Mutating a minibinder against a bacterial DUF4410 protein

A methionine flanked by glycines, set in a proline-rich loop, is the most distinctive residue of this site on a bacterial DUF4410 domain-containing protein. Nearby lie two strand phenylalanines, a short helix and several arginines. All structures and binding changes here are computed by a model, not measured.

The target sequence is: MLLAGAAGGIRWTPPKSWKAQPERPMRAATYTVPAAPGDAEPGECAVFYFGPGQGGGVDENIRRWIGQFSAVDGKPATRAASVRGMKVTHIDVSGSYAGMGGPMAPARTPKPGYRLLGAIIEGPEGAVFFKLTGPAKTVAAARAEFEAMIESAAKG

The starting binder, 90 residues long, is: MDDDLTDEERERRLARAQLRRLPIFLMLREMAEEGEDISDLREVAAMMADGLRRSGGRIPGRSLEDAERAYEVLEEFASREEFERFVREQ

Predicted complex (target, then binder):
Amino acid sequence: MLLAGAAGGIRWTPPKSWKAQPERPMRAATYTVPAAPGDAEPGECAVFYFGPGQGGGVDENIRRWIGQFSAVDGKPATRAASVRGMKVTHIDVSGSYAGMGGPMAPARTPKPGYRLLGAIIEGPEGAVFFKLTGPAKTVAAARAEFEAMIESAAKG
Amino acid sequence: MDDDLTDEERERRLARAQLRRLPIFLMLREMAEEGEDISDLREVAAMMADGLRRSGGRIPGRSLEDAERAYEVLEEFASREEFERFVREQ
Repeated sequence: MLLAGAAGGIRWTPPKSWKAQPERPMRAATYTVPAAPGDAEPGECAVFYFGPGQGGGVDENIRRWIGQFSAVDGKPATRAASVRGMKVTHIDVSGSYAGMGGPMAPARTPKPGYRLLGAIIEGPEGAVFFKLTGPAKTVAAARAEFEAMIESAAKG
Repeated sequence: MDDDLTDEERERRLARAQLRRLPIFLMLREMAEEGEDISDLREVAAMMADGLRRSGGRIPGRSLEDAERAYEVLEEFASREEFERFVREQ
């Protein structure tokens, strides 16, 4: 039996194949996503929730996530969706992933062939931010599971 | 020992001591102690600052100035280990 995740007045069902990491501060949840055959490392899905009206706007987060790539392959894709009356914004970006760097300190060494799938659910107690990152094949293999997790979101 | 410090050095020491006591810094410290790397700390700090900026800084126990200061301080550190050393200095 897999425990549901919860934050911000919503619940979701994580995929059975993903392993929940121990509780971490400022993370509603963190999941290890199994590496696809041929990939050397797993993916990670981080879930953030900072309280009603917090965490920044949808466009701000999409820009921040795209900015974590030192080089973007193709064009980032966004789409609007709805789950049980809640607005959901999805983002899909691929390229060389470096994370958050600062002006005086470098980001991580860029990892080519990475993909980020994000989903921002605007729930009854504010936004909940889902961020899946990992090697492109691993993220592609997990995409249906990620979308099913987002579609499982329900108030309560 | 403070007699030999420049005004700028004294001011920096005070600012860092004040920063270490802020609730947002303590949360970032806990994240670092649980194994978050500096990139992840920067992301959380940026998200918190953006949220506070959008709300006009009206969240109890969280100040926009403090969140922006925490983010700026994190930009000074190249690694989680450097940040942890900073946190442990009193």

The binder lays its third helix across the site, with its second and fourth helices alongside. Each mutant is made from, and compared with, the best design so far, called the parent.

The first mutant has alanine in place of Glu34, a second-helix residue resting against target Pro25. It is predicted to bind more strongly than the parent. Alanine keeps the contact, and a small nonpolar group probably suits the proline ring better than a carboxylate does. Ala34 is carried forward.

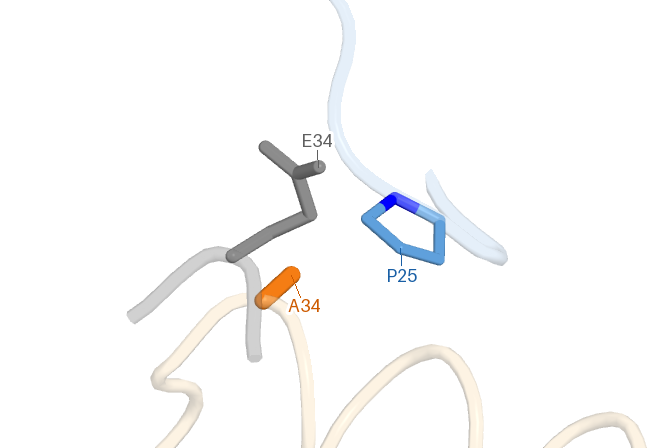
Alanine in place of Glu34 beside target Pro25, with the old side chain gray, the new one orange and target residues blue. Throughout, dashed lines are the polar contacts of just the one model drawn; the discussion ignores those that don't recur across predictions.

Next comes isoleucine in place of Leu52, a third-helix residue that only grazes target Gln54. Our model suggests that this greatly hinders recognition of the target. No reliable bound arrangement emerges. So slight a contact cannot explain the loss, though isoleucine's branching near the backbone may disturb the helix. Leu52 stays.

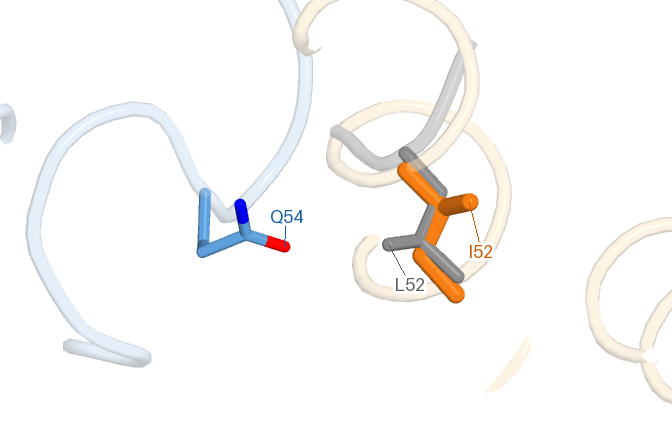
Isoleucine in place of Leu52, with target Gln54.

A double mutant puts serine in place of Glu43 and aspartate in place of Met47, both in the third helix. Glu43 hydrogen-bonds to target Trp65 and Gln68, pairs with Lys131 and leans on Met100; Met47 lies against target Phe48, Phe50, Gly55 and Phe129. Relative to the parent, predicted binding deteriorates sharply, and the model cannot place the binder with confidence. Shortening the glutamate and putting a charge among aromatic rings could each be costly, but their effects cannot be separated. Both are dropped.

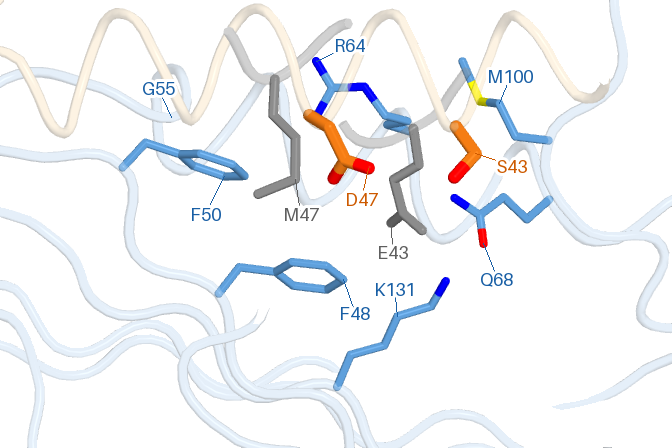
Serine in place of Glu43 and aspartate in place of Met47, overlaid on the parent's pose, with target Phe48, Phe50, Gln68 and Lys131.

Aspartate in place of Glu36 shortens a binder loop residue that forms salt bridges with target Arg24 and Arg27. Our model estimates that this boosts binding. Both bridges remain, so the contacts do not explain the gain; perhaps the shorter side chain holds its charge in position more readily. Asp36 joins Ala34 in the parent.

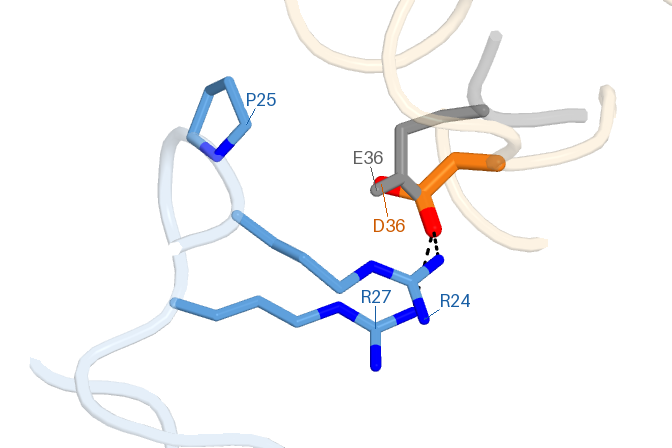
Aspartate in place of Glu36, with target Arg24, Pro25 and Arg27.

Glutamate in place of Asp37 is paired with phenylalanine in place of Leu52. The loop aspartate bridges to target Arg108, and in this parent the leucine makes a backbone hydrogen bond with target Gln54. The mutant is expected to bind the target worse. Glu37 keeps the bridge, but Phe52 only brushes Gln54, and binder Ser39 loses its contacts with target Gly99, Arg108 and the Met100 backbone. Either mutation could be responsible, and neither is kept.

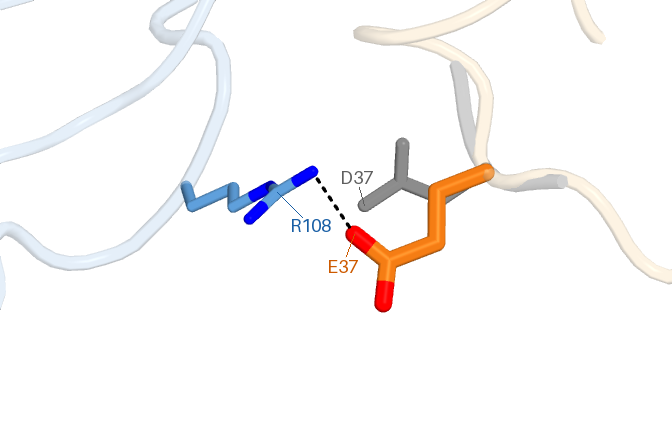
Glutamate in place of Asp37, with target Arg108.

Lysine in place of Glu43 reverses the charge facing target Trp65, Gln68 and Lys131. This binder is predicted to be far weaker than the parent, and it finds no dependable pose. Lysine cannot accept the glutamate's hydrogen bonds and would probably repel Lys131. The parent is unchanged.

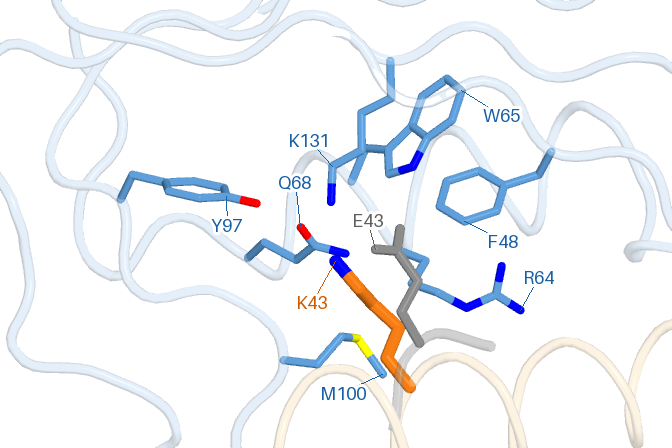
Lysine in place of Glu43, overlaid on the parent's pose, with target residues including Trp65, Gln68 and Lys131.

Another mutant has phenylalanine in place of Ala46, which sits in the third helix against target Arg64. Our model suggests that this hinders recognition. The ring reaches target Glu60, Arg64 and Met100, while Arg64 gives up its salt bridge with binder Asp50 and meets Glu43 and Met47 instead. The added bulk seems to displace an arginine that was well placed. Ala46 stays.

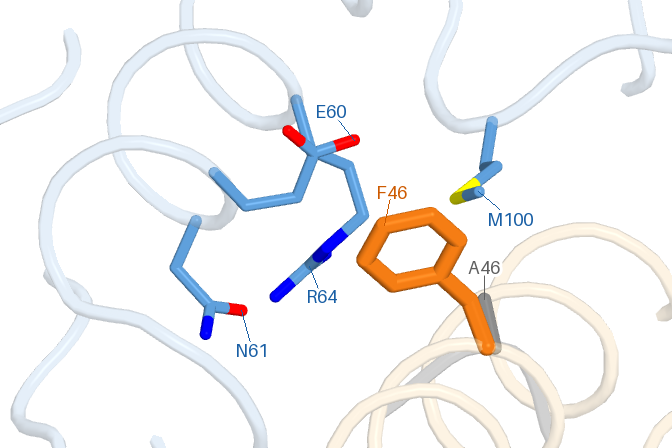
Phenylalanine in place of Ala46, with target Glu60, Asn61, Arg64 and Met100.

Lysine in place of Ser55 changes a third-helix residue that hydrogen-bonds to target Gln54. Against the parent, computed binding declines. Lysine lies against target Gly53 instead, the backbone hydrogen bond between binder Gly51 and Gln54 disappears, and Ser39 leaves target Gly99. A short hydroxyl side chain probably fits this close approach better, and serine is retained.

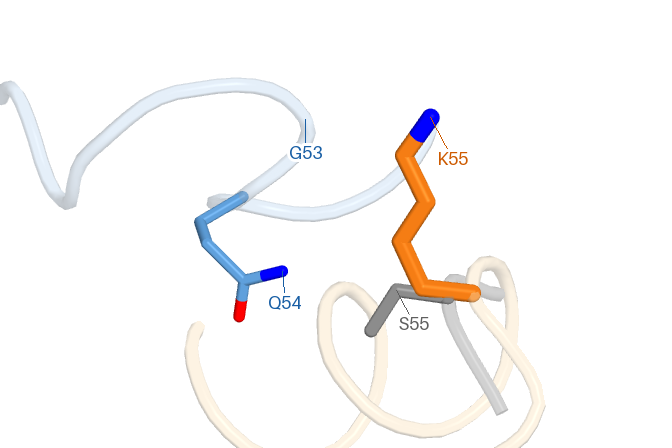
Lysine in place of Ser55, with target Gly53 and Gln54.

Serine in place of Leu52 shrinks the residue whose backbone bonds to target Gln54. Our model estimates that this diminishes binding. Ser52 hardly reaches Gln54, and neighboring Gly51 loses its bond to it too. Leucine may help by stabilizing this stretch of helix, which isoleucine, phenylalanine and serine would all do less well. The mutation is discarded.

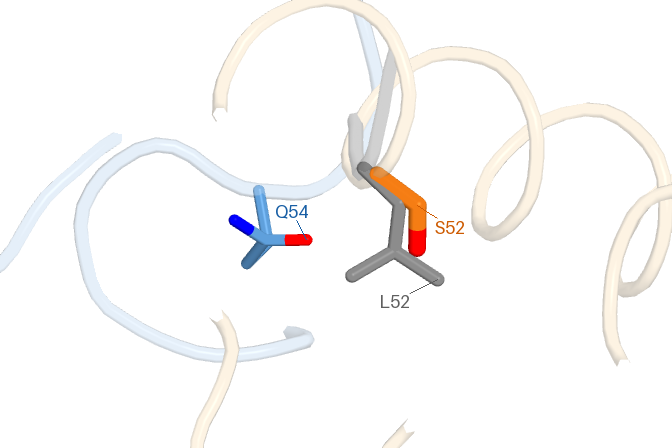
Serine in place of Leu52, with target Gln54.

Alanine in place of Val44 trims a third-helix side chain nestled against target Met26, Phe48 and Phe50. The mutant is predicted to bind worse. Alanine retains only a glancing contact with Phe50, probably leaving a gap in the hydrophobic patch, and a new contact between binder Glu75 and target Gly102 does not compensate. Val44 stays.

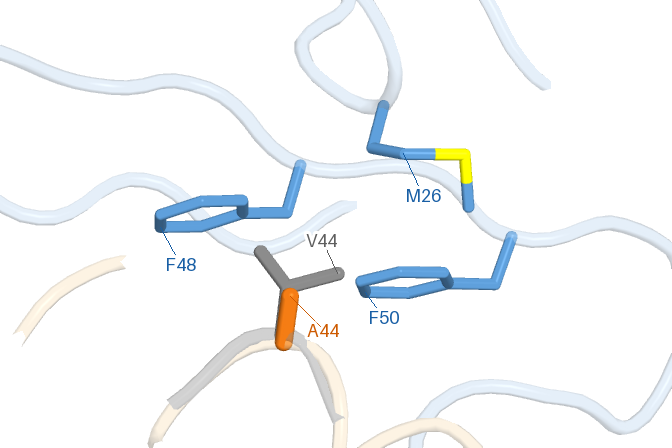
Alanine in place of Val44, with target Met26, Phe48 and Phe50.

Leucine in place of Gly51 comes with histidine in place of Glu76. The third-helix glycine bonds through its backbone to target Gln54, while the fourth-helix glutamate skims target Met104. The pair gives a much weaker predicted binder, with no trustworthy placement on the target. Leucine may not fit where the backbones approach so closely, although the histidine could also contribute. Both are dropped.

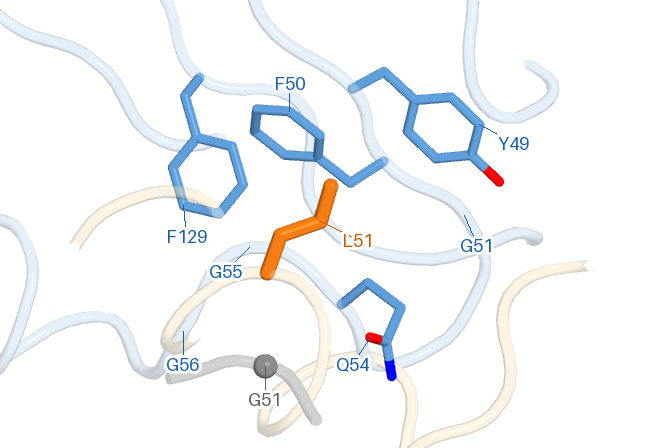
Leucine in place of Gly51, overlaid on the parent's pose, with target residues including Phe50, Gln54, Gly55 and Gly56.

The next pair is threonine in place of Gly51, beside target Gln54, and leucine in place of Glu75, a fourth-helix residue lying on target Pro103. Our model suggests that together they impair recognition. Leu75 stays on the proline, and Thr51 touches Gln54 and hydrogen-bonds to the backbone of target Gly55 and Gly56. However, binder Val44 loses target Phe48, Ser55 loses its bond to Gln54, and Arg62 switches from the target Phe50 backbone to Gln54. A side chain at position 51 may shift the helix, but neither mutation is tested alone. The parent stands.

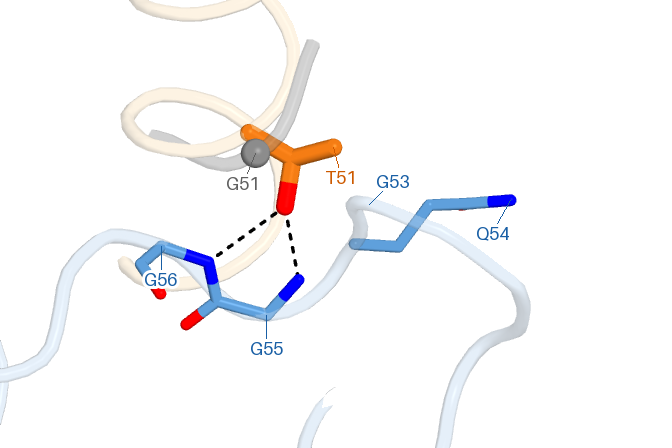
Threonine in place of Gly51, with target Gly53, Gln54, Gly55 and Gly56.

Glutamate in place of Ala46 brings an acid to the position touching target Arg64. Relative to the parent, predicted binding falls steeply. Glu46 does bridge to Arg64, and binder Phe77 gains target Met104. Yet Asp36 loses its bridge to target Arg27, and Ser39 trades packing against target Gly99 and Arg108 for a hydrogen bond to Arg108. As with phenylalanine, a larger residue seems to unsettle the fit, and crowding an acid between binder Glu43 and Asp50 may add to the cost. Alanine is retained.

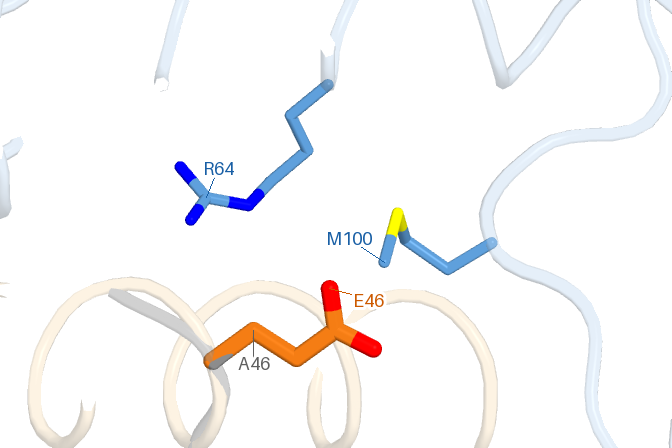
Glutamate in place of Ala46, with target Arg64 and Met100.

Glutamate in place of Met31 is combined with methionine in place of Glu43. Met31, in the second helix, covers target Pro25 and Met26, while Glu43 engages target Trp65, Gln68, Met100 and Lys131. Our model estimates that binding drops greatly. Glu31 keeps the old contacts and adds target Arg24, a hydrogen bond to the Met26 backbone and a salt bridge with Arg27. Met43 rests on target Phe48, Arg64, Met100 and Lys131 but makes none of the glutamate's polar bonds, and binder Asp40 loses its bridge to target Arg108. Losing Glu43 is a plausible cause, given the lysine mutant, but Glu31 may share the blame. Neither is kept.

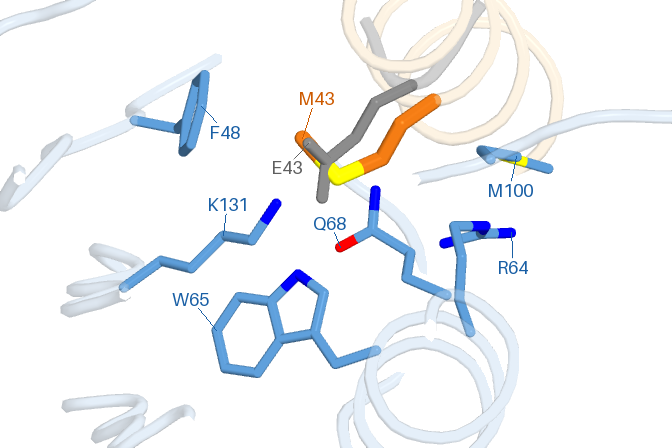
Methionine in place of Glu43, with target Phe48, Arg64, Trp65, Gln68, Met100 and Lys131.

Methionine in place of Tyr71 removes a fourth-helix ring that touches target Met100. This mutant is expected to bind about as well as the parent. Met71 makes no lasting contact with the target, and binder Ser39 slips off target Arg108, so these contacts appear to matter little. The parent keeps Tyr71.

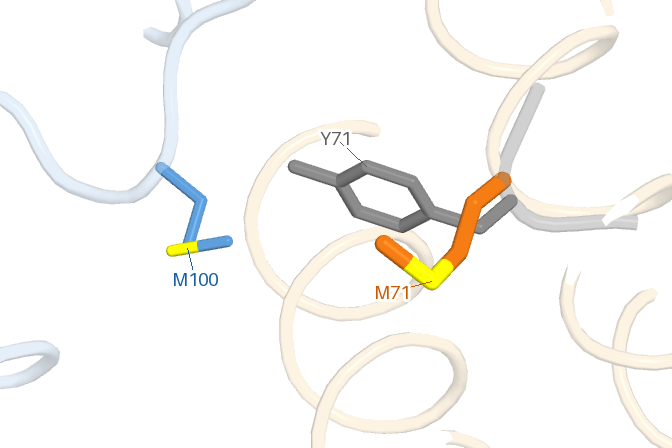
Methionine in place of Tyr71, with target Met100.

Valine in place of Ala49 accompanies glutamine in place of Glu75. The third-helix alanine has no persistent target contact, and the glutamate lies on target Pro103. This binder is predicted to be stronger than the parent. Val49 likewise stays clear of the target, Gln75 remains on Pro103, and binder Glu43 no longer leans on target Met100. The contacts do not explain the gain. Valine might improve packing within the binder, or a neutral amide might suit the proline loop. Both are carried forward.

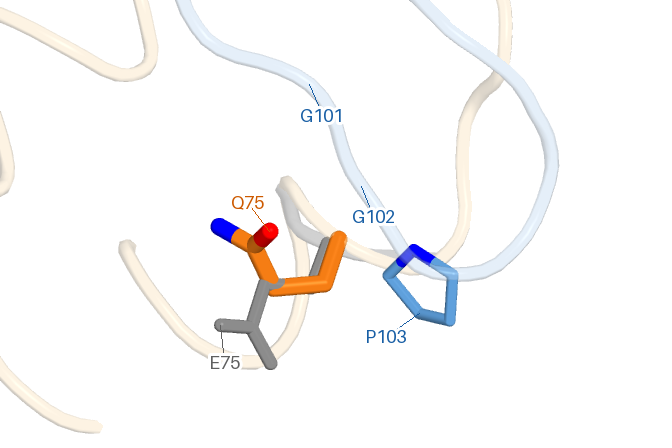
Glutamine in place of Glu75, with target Gly101, Gly102 and Pro103.

That mutant is the best design overall, carrying Ala34, Asp36, Val49 and Gln75. It is predicted to bind far better than the starting binder, with a confidently modelled interface.

Its sequence is: MDDDLTDEERERRLARAQLRRLPIFLMLREMAEAGDDISDLREVAAMMVDGLRRSGGRIPGRSLEDAERAYEVLQEFASREEFERFVREQ

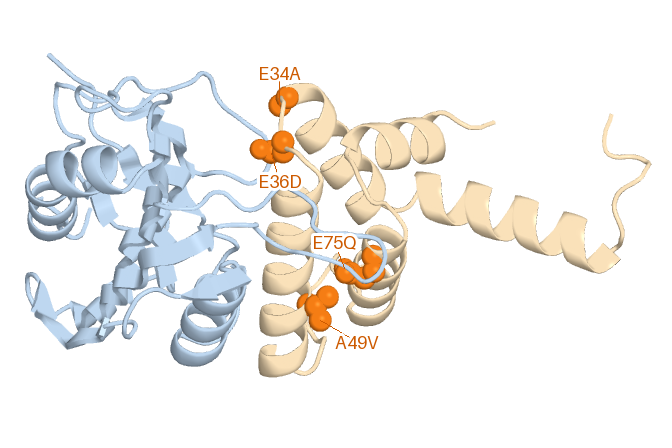
The whole final complex, with the target pale blue, the binder pale orange and side chains that differ from the start as orange spheres.

The predictions favor a third helix that combines hydrophobic packing with well-placed acids. Binder Val44, Met47 and Met48 cover the patch formed by target Met26, Phe48, Phe50 and Phe129, and Glu43 supplies a carboxylate to target Trp65, Gln68 and Lys131. Binder Asp36, Asp37 and Asp40 meet target Arg24, Arg27 and Arg108, while Asp50 pairs with Arg64.

Around these, the model prefers small residues: alanine at binder position 34 against target Pro25, alanine at 46 against Arg64, and serine at 55 beside Gln54. Leucine is favored at 52. Glycine at 51, and valine at 49 with glutamine at 75, are supported only by paired mutations. The predictions argue against removing or reversing the charge at 43, shrinking 44, enlarging 46 or 55, and putting isoleucine at 52. They also discourage judging a mutation by its own new contacts, since several mutants gain bonds locally, lose others elsewhere and are predicted to bind worse.